The target is CheY, or a CheY-like receiver domain, from Pseudomonadota.

Target sequence: MASPAKALNGLRILVVEDNFLAAEVIRVVLEDNGYTVVGPVGRVDDGVRLAEAEALDGAVLDVNLNGDRCFPIAETLRGRGVPFMFLTGYDSSSIPAELRDTQRLGKPILEQQLIDAIGDLLAG

Starting nanobody binder, numbered sequentially along the chain: QVQLQESGGGLVQAGGSLRLSCAASGTISSIDDGGWYRQAPGKEREFVATILSDGGTAYADSVKGRFTISRDNAKNTVYLQMNSLKPEDTAVYYCAVEVPLSRGGGYKQLYWGQGTQVTVSS

Predicted structure:
């Protein structure tokens, strides 16, 4: 029996991360586990554009995007019913009240933790 | 300006080990993130490994358990320890490094090395 991650081949995950190598970590882990990555993009406005326009099954959002916050992207995804999770650094504390129940994954990014988190996200 | 110098490549028999180094020099205060990519003849450049400033790492499936990426911030250097080498690891290996820009706001500039040849004979 194929693993659940590989059985989900073709599910489309938006990735928003402003750093090239950090985005590469996320992309590689997701692609190796059967997901299709939309993006990666690093800017809030690009993230909102993709969140509005693309067919998406989920999203992984770095909270801090080069000094801007990902929350407009999260609000767009919520309006469309697309599940998403935050990647949080050690000091990310200002998540708005309406987004506080959002699934979070702390840095550093560990492959198995990311895959488990995305599996949980997509199951619910 | 930032320059990357790869070293440590060469010819090695299957089962052997090599350690690649990528030293960043020039007008830098520090490196932040590092990575290694490789390109075999007639193939596209492929991801090998990444290490982030927060300690996060990722590896291509083909190298997991055999390769280890690391960094030495005092030397502005990223390393790739390659163990249990196989002929299919033969490629030119390129390092990638992100360096913070002095303009602030967390902006980073990506730099690529010129590559070092690794040849694994059976």
């Amino acid at each position: 029996m194929a693993s659940p991650a590989k059985a989900l081949n073709g599910l489309r995950i938006l990735v928003v991360e402003d750093n090239f190598l950090a985005a590469e970590v996320i992309r590689v882990v997701l692609e190796d586990n059967g997901y299709t990555v939309v993006g990666p993009v690093g800017r809030v406005d690009d993230g909102v554009r993709l969140a509005e326009a693309e067919a998406l099954d989920g999203a992984v959002l770095d909270v801090n995007l080069n000094g801007d916050r990902c929350f407009p992207i999260a609000e767009t995804l919520r309006g469309r019913g697309v599940p998403f999770m935050f990647l949080t650094g050690y000091d990310s504390s200002s998540i708005p009240a309406e987004l506080r129940d959002t699934q979070r994954l702390g840095k550093p990014i560990l492959e198995q933790q990311l895959i488990d988190a995305i599996g949980d996200l997509l199951a619910g | 300006q930032v320059q990357l110098q790869e070293s440590g490549g060469g010819l090695v028999q299957a089962g052997g080990s090599l350690r690649l180094s990528c030293a960043a020099s020039g007008t830098i205060s520090s490196i932040d993130d590092g990575g290694w990519y490789r390109q075999a003849p007639g193939k596209e450049r492929e991801f090998v490994a990444t290490i982030l400033s927060d300690g996060g790492t990722a590896y291509a499936d083909s190298v997991k358990g055999r390769f280890t990426i690391s960094r030495d911030n005092a030397k502005n250097t990223v390393y790739l320890q390659m163990n249990s080498l196989k002929p299919e690891d033969t490629a030119v290996y390129y390092c990638a490094v992100e360096v913070p820009l002095s303009r602030g706001g967390g902006y980073k500039q990506l730099y690529w090395g010129q590559g070092t040849q690794v040849t694994v004979s059976s």

All structures and binding outcomes here are computed predictions rather than measurements.

The first variant is Asp33→Glu + Leu52→Ile + Gly105→Arg. In the binder, Asp33 of CDR1 rests on target Leu21, Leu52 of CDR2 covers target Leu21, Ala22 and Val25, and Gly105 of CDR3 grazes target Asn66 and Gly67. When these swaps enter the starting design, our initial baseline, predicted binding declines sharply. No reliable binding geometry emerges, so contacts cannot tell us which swap is responsible.

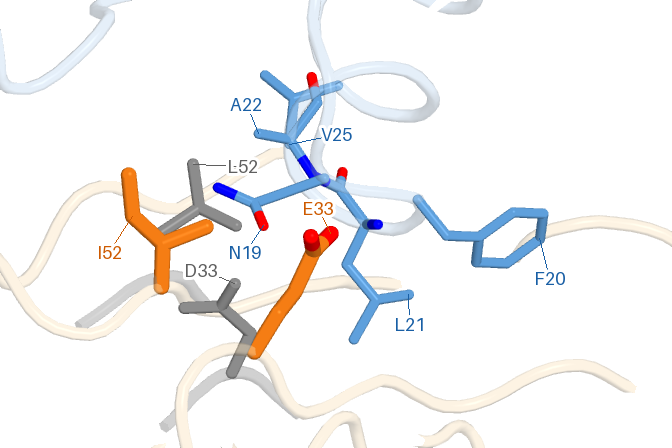
Leu52→Ile and Asp33→Glu near target Leu21, Ala22 and Val25, with old side chains gray, new ones orange and target residues blue. These views use one predicted model apiece and draw its polar contacts as dashes; the text counts only contacts that most of the models share.

Next comes Asp33→Leu + Glu98→Asp + Leu110→Tyr. Binder Asp33 touches target Leu21; in CDR3, Glu98 hydrogen-bonds to the backbone of target Phe20 and Leu21, and Leu110 lies against that Phe20. These swaps bring predicted binding down from the baseline. The binder's placement becomes uncertain. The shorter acid may fall short of the backbone, but its effect is not isolated.

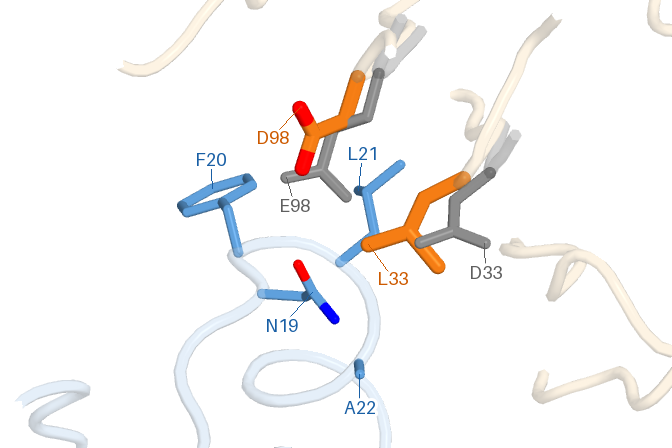
Glu98→Asp and Asp33→Leu beside target Asn19, Phe20 and Leu21.

Gly55→Leu + Gly106→Tyr adds side chains where CDR2 skims target Pro108 and CDR3 skims target Asn19 and Asn66. If you make these swaps, predicted binding goes down. Yet Leu55 meets target Ile26 and Ile109, Tyr106 meets target Asn64, and binder Asp54 gains a salt bridge to target Lys107 and a backbone hydrogen bond to target Ile109. The added contacts do not explain the loss, and the baseline stands.

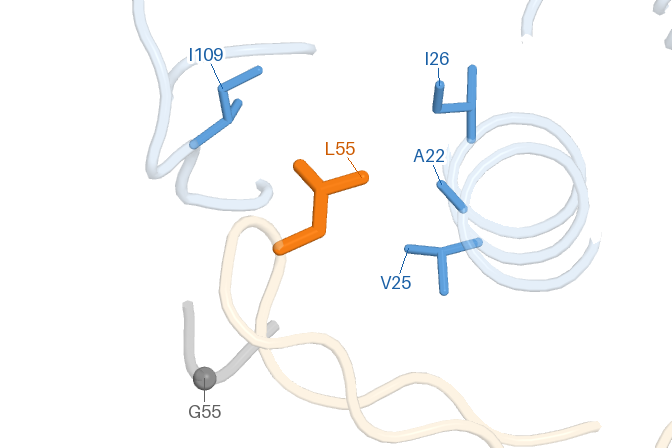
Gly55→Leu near target Ile26 and Ile109.

In Gly34→Arg + Thr50→Val + Leu52→Pro, the old CDR1 glycine brushes target Leu21, while both CDR2 residues press on target Leu21 and Val25. This variant is predicted to be a much poorer binder than the baseline, and it finds no dependable position on the target. Arginine may crowd a nonpolar patch, or proline may distort CDR2.

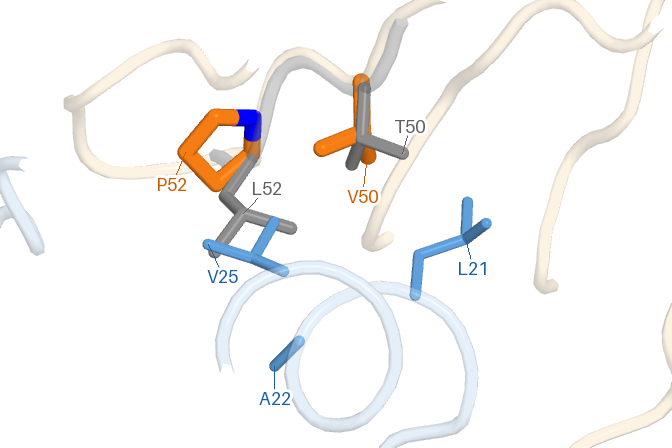
Leu52→Pro and Thr50→Val with target Leu21, Ala22 and Val25.

Leu52→Met + Asp54→Glu + Tyr107→Trp alters three binder contacts: Leu52 on the target helix bearing Leu21, Ala22 and Val25, Asp54 on target Pro108, and Tyr107 on target Asn66. Following these swaps, the modelled complex shows severely impaired binding. Its geometry is unresolved, leaving the cause open, although each swap preserves chemical class.

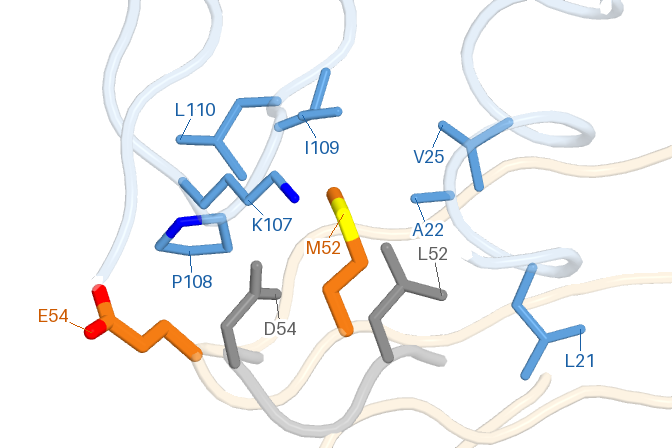
Leu52→Met and Asp54→Glu near target Ala22, Val25 and Pro108.

Gly105→Ala + Leu110→Val changes only CDR3, where Gly105 skirts target Asn66 and Gly67 and binder Leu110 leans on target Phe20. The predicted consequence for complex formation is a large loss, with no trustworthy arrangement to inspect. Valine may cover the aromatic ring poorly, or alanine may restrict a turn that needs glycine.

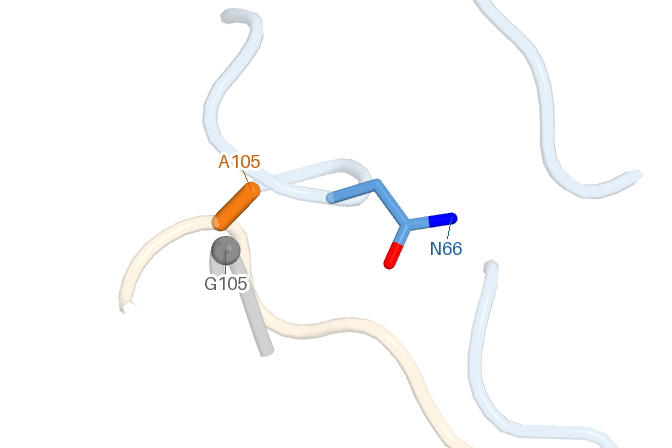
Gly105→Ala beside target Asn66.

Also in CDR3, Pro100→Arg + Lys108→Glu replaces a proline with no lasting target contact and a lysine resting on target Asn19. When the pair is introduced into the baseline, predicted binding holds steady. Binder Glu108, Asp33 and Glu98 all gain hydrogen bonds to that asparagine. Such bonds may only repay the cost of stripping water from polar groups. Neither swap is kept.

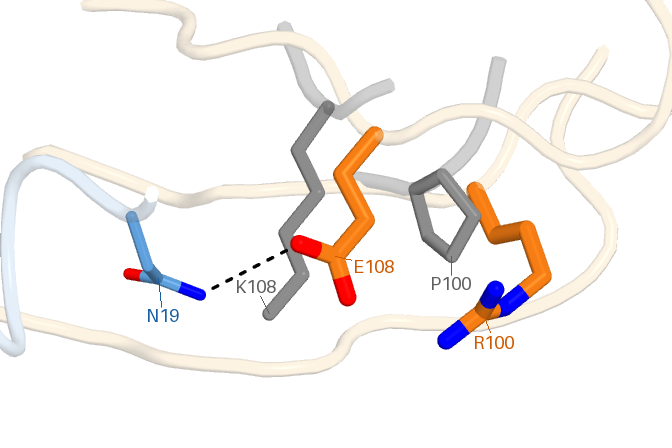
Lys108→Glu and Pro100→Arg with target Asn19.

Gly55→Tyr + Gly106→Tyr returns to the glycines lying near target Pro108 and near target Asn19 and Asn66, respectively. These swaps leave predicted binding flat, and the baseline stays. Tyr55 spreads over target Ala22, Ile26, Lys107 and Ile109, and Tyr106 reaches target Asn64 and Gly67. Binder Asp54 again bonds to target Lys107 and Ile109 but leaves Pro108, while binder Asp33 and Thr50 lose target Leu21, so gains may offset losses. With Tyr106 present, tyrosine fares better than leucine at 55, perhaps through its broader surface.

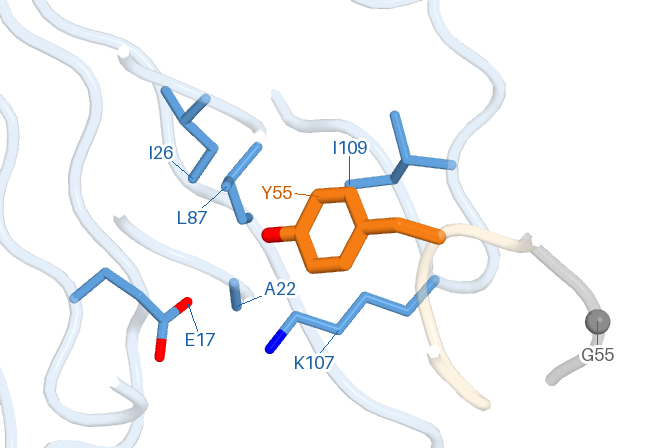
Gly55→Tyr among target Ala22, Ile26, Lys107 and Ile109.

Consider Gly34→Trp + Gly35→Phe + Lys108→Arg. Both CDR1 glycines lightly touch target Leu21, and Lys108 contacts target Asn19. The variant is expected to bind far more poorly than the baseline. It has no well-defined placement, possibly because two aromatic side chains cannot fit where glycines let the target approach.

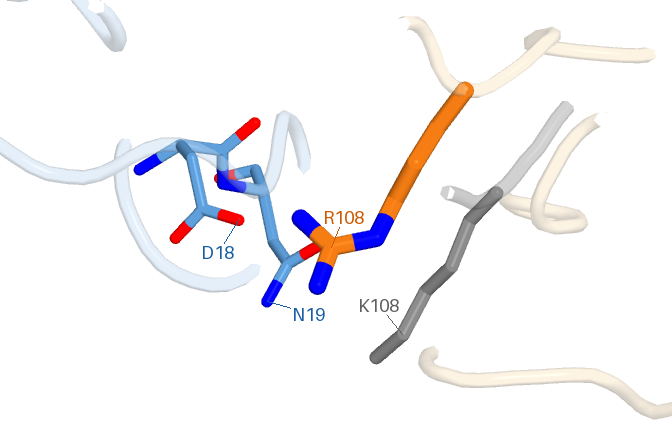
Lys108→Arg near target Asp18 and Asn19.

In Asp33→Asn + Asp54→Gly + Gly56→Leu, the two aspartates rest on target Leu21 and Pro108, respectively, and Gly56 of CDR2 grazes target Pro108 and Ile109. Following these swaps, the complex shows improved predicted binding. Leu56 spans target Val25, Ile109 and Glu111, and binder Ala58 gains target Val28. Asn33 keeps the Leu21 contact, while Gly54 largely releases Pro108. Binder Leu52 and Glu98 lose their packing against target Leu21 and Phe20, respectively. Nonpolar filling between the target's helix and loop plausibly helps, though the three swaps share the credit. This becomes the baseline.

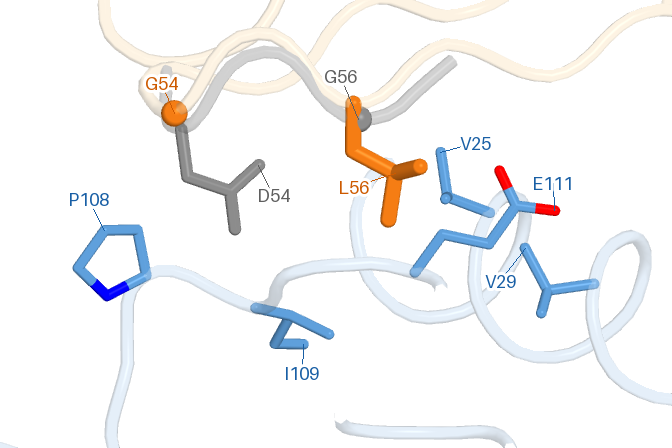
Gly56→Leu and Asp54→Gly near target Val25, Pro108, Ile109 and Glu111.

Thr50→Val + Leu56→Glu changes the CDR2 threonine on target Leu21 and Val25 and the new leucine on target Val25, Ile109 and Glu111. The predicted effect on complex formation is essentially nil. Val50, similar in shape to threonine, keeps both partners. Glu56 lies along target Pro108 and Ile109 and hydrogen-bonds to the latter's backbone, perhaps compensating for the lost leucine packing. The baseline is retained.

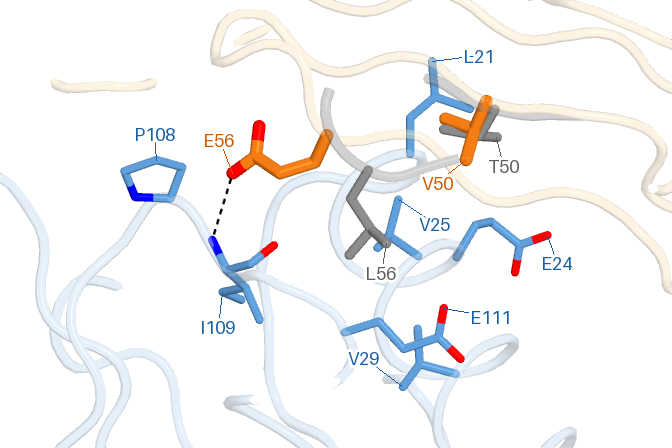
Leu56→Glu and Thr50→Val with target Leu21, Val25, Pro108 and Ile109.

Thr57→Ala + Tyr59→Phe affects the end of CDR2, where Thr57 has no persistent target contact and Tyr59 just reaches target Val28. If you make both swaps, predicted binding goes up. The contacts are essentially unchanged and offer no explanation; an effect on the loop's own conformation is possible. Both swaps join the baseline.

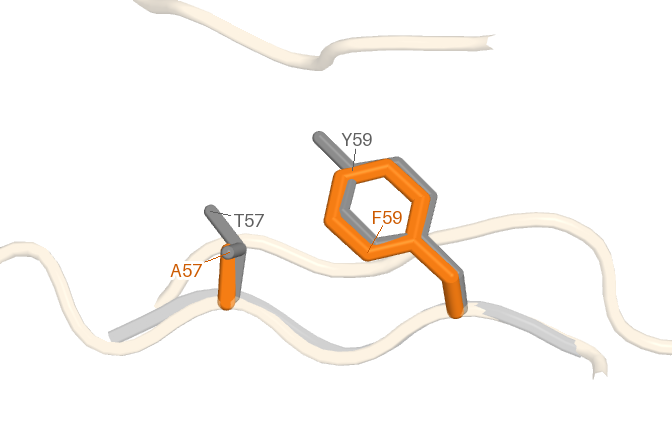
Tyr59→Phe and Thr57→Ala, with no target residue close enough to draw.

In Ser29→Tyr + Glu98→Asp + Tyr107→Gly, Ser29 of CDR1 has no regular partner, Glu98 touches target Asn19 and Leu21 and bonds to the backbone of target Phe20 and Leu21, and Tyr107 rests on target Asn66. The variant is predicted to bind better than the baseline. Binder Asp98 and Asn33 now both hydrogen-bond to target Asn19, while Tyr29 and Gly107 make no stable contact. Binder Gly105 loses a backbone hydrogen bond to target Asn64, and Lys108 eases off target Asn19. The new polar pairing may outweigh these losses. Asp98 appeared earlier in a losing variant that included Leu33, so its value may depend on its neighbours. All three swaps carry forward.

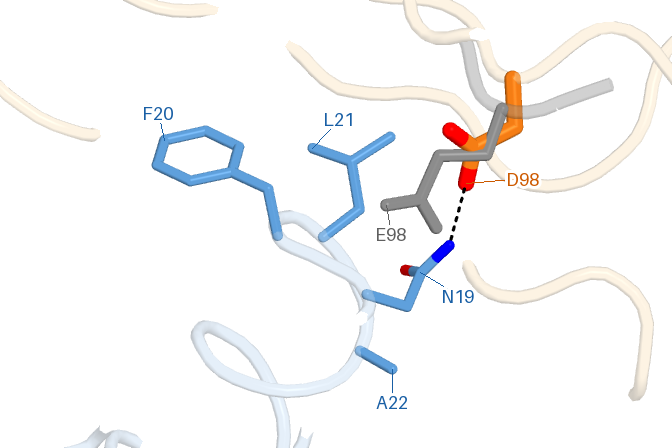
Glu98→Asp beside target Asn19, Phe20 and Leu21.

Asn33→Phe + Leu56→Pro + Leu110→Ile replaces the binder's asparagine on target Asn19 and Leu21, its CDR2 leucine on target Val25, Ile109 and Glu111, and its CDR3 leucine on target Phe20 and Leu21. When these swaps enter the baseline, predicted binding falls steeply, and no credible complex results. Phenylalanine cannot supply the asparagine's hydrogen bond, but either leucine swap could also be costly.

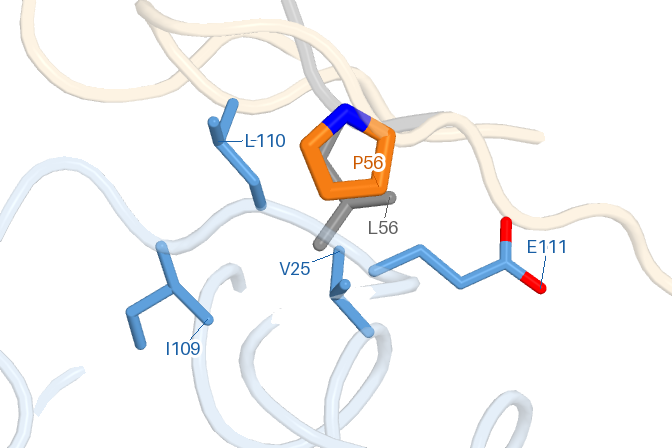
Leu56→Pro near target Val25, Ile109 and Glu111.

Gly54→Lys + Leu56→Asp + Ala58→Arg puts three charges into CDR2. Gly54 brushes target Pro108, Leu56 contacts target Val25, Ile109 and Glu111, and Ala58 sits against target Val25 and Val28. The swaps send predicted binding far below the baseline, and the binder's orientation is uncertain. Since an acid at 56 was tolerated earlier, bulky arginine against two valines is a reasonable, though unproven, suspect.

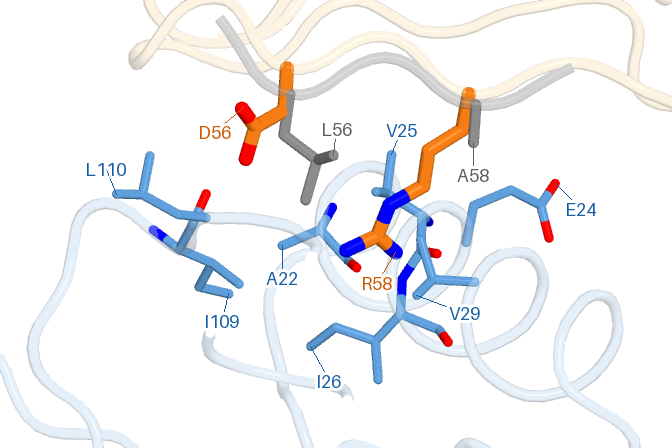
Ala58→Arg and Leu56→Asp near target Glu24, Val25 and Ile109.

In Leu52→Ile + Phe59→Met + Lys108→Tyr, the leucine covers target Ala22 and Val25, while the other two residues graze target Val28 and Asn19, respectively. If you make these swaps, predicted binding drops substantially. Ile52 keeps Val25 but loses Ala22, Met59 remains peripheral, Tyr108 rests on Asn19, and framework Phe47 loses target Glu24. Branching nearer the backbone may make isoleucine a poorer fit for the helix.

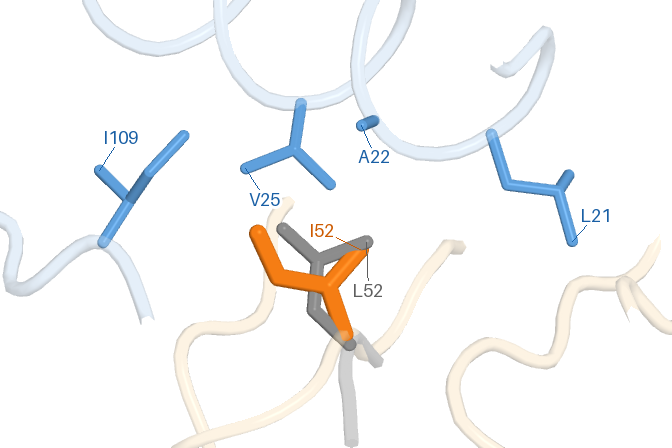
Leu52→Ile beside target Leu21, Ala22 and Val25.

Leu52→Trp + Phe59→Thr + Lys108→Thr starts from the same baseline contacts: firm on target Ala22 and Val25, faint on target Val28 and Asn19. The result is expected to be a much weaker binder. Trp52 bonds to the backbone of target Ala22 and extends to target Ile26, Leu87, Lys107 and Pro108. Thr108 bonds to target Asn19, and Thr59 stays marginal. Binder Thr50, however, loses target Val25, suggesting that the large ring may displace neighbouring packing.

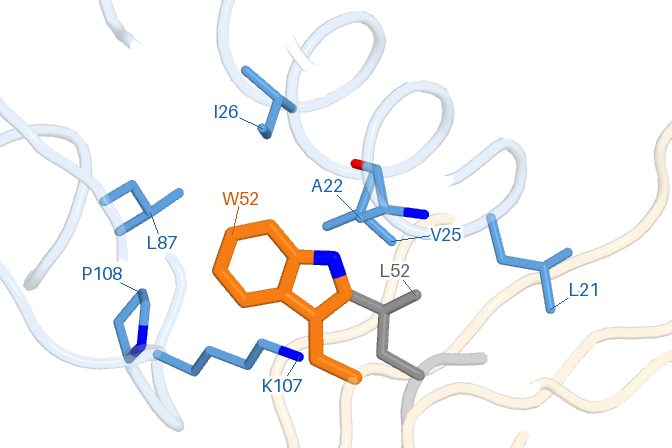
Leu52→Trp among target Ala22, Val25, Ile26, Leu87, Lys107 and Pro108.

The best design carries Ser29→Tyr + Asp33→Asn + Asp54→Gly + Gly56→Leu + Thr57→Ala + Tyr59→Phe + Glu98→Asp + Tyr107→Gly. It is predicted to bind far better than the start, with a confidently modelled interface.

Final sequence: QVQLQESGGGLVQAGGSLRLSCAASGTIYSIDNGGWYRQAPGKEREFVATILSGGLAAFADSVKGRFTISRDNAKNTVYLQMNSLKPEDTAVYYCAVDVPLSRGGGGKQLYWGQGTQVTVSS

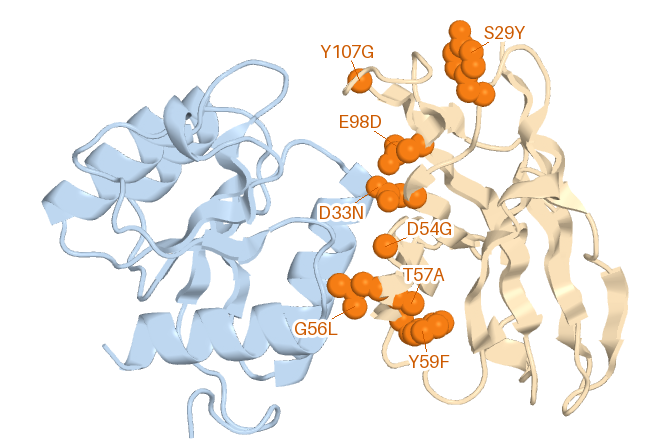
The final complex, with the target pale blue, the binder pale orange and side chains that differ from the start as orange spheres.

The predictions favor a binder that covers the target's helix at Phe20, Leu21, Ala22, Val25 and Val28 with closely fitting, mostly nonpolar side chains. On the binder, that means leucine at 52 and 110, threonine or perhaps valine at 50, and a small residue at 58. Leu56 extends the cover to target Ile109, although glutamate is tolerated there alongside Val50. Framework Tyr37, Phe47 and Trp112, never varied, add aromatic packing. At the polar margins, compact binder Asn33 and Asp98 hydrogen-bond to target Asn19, Tyr37 bonds to target Glu24, and binder Lys64 pairs with target Asp32.

The predictions disfavor replacing binder Leu52 or Leu110, adding bulk at 34, 35 or 58, placing large nonpolar residues at 33, and introducing proline into CDR2, though each warning rests on combined swaps. Overall, they favor preserving the fit against the helix over simply adding contacts.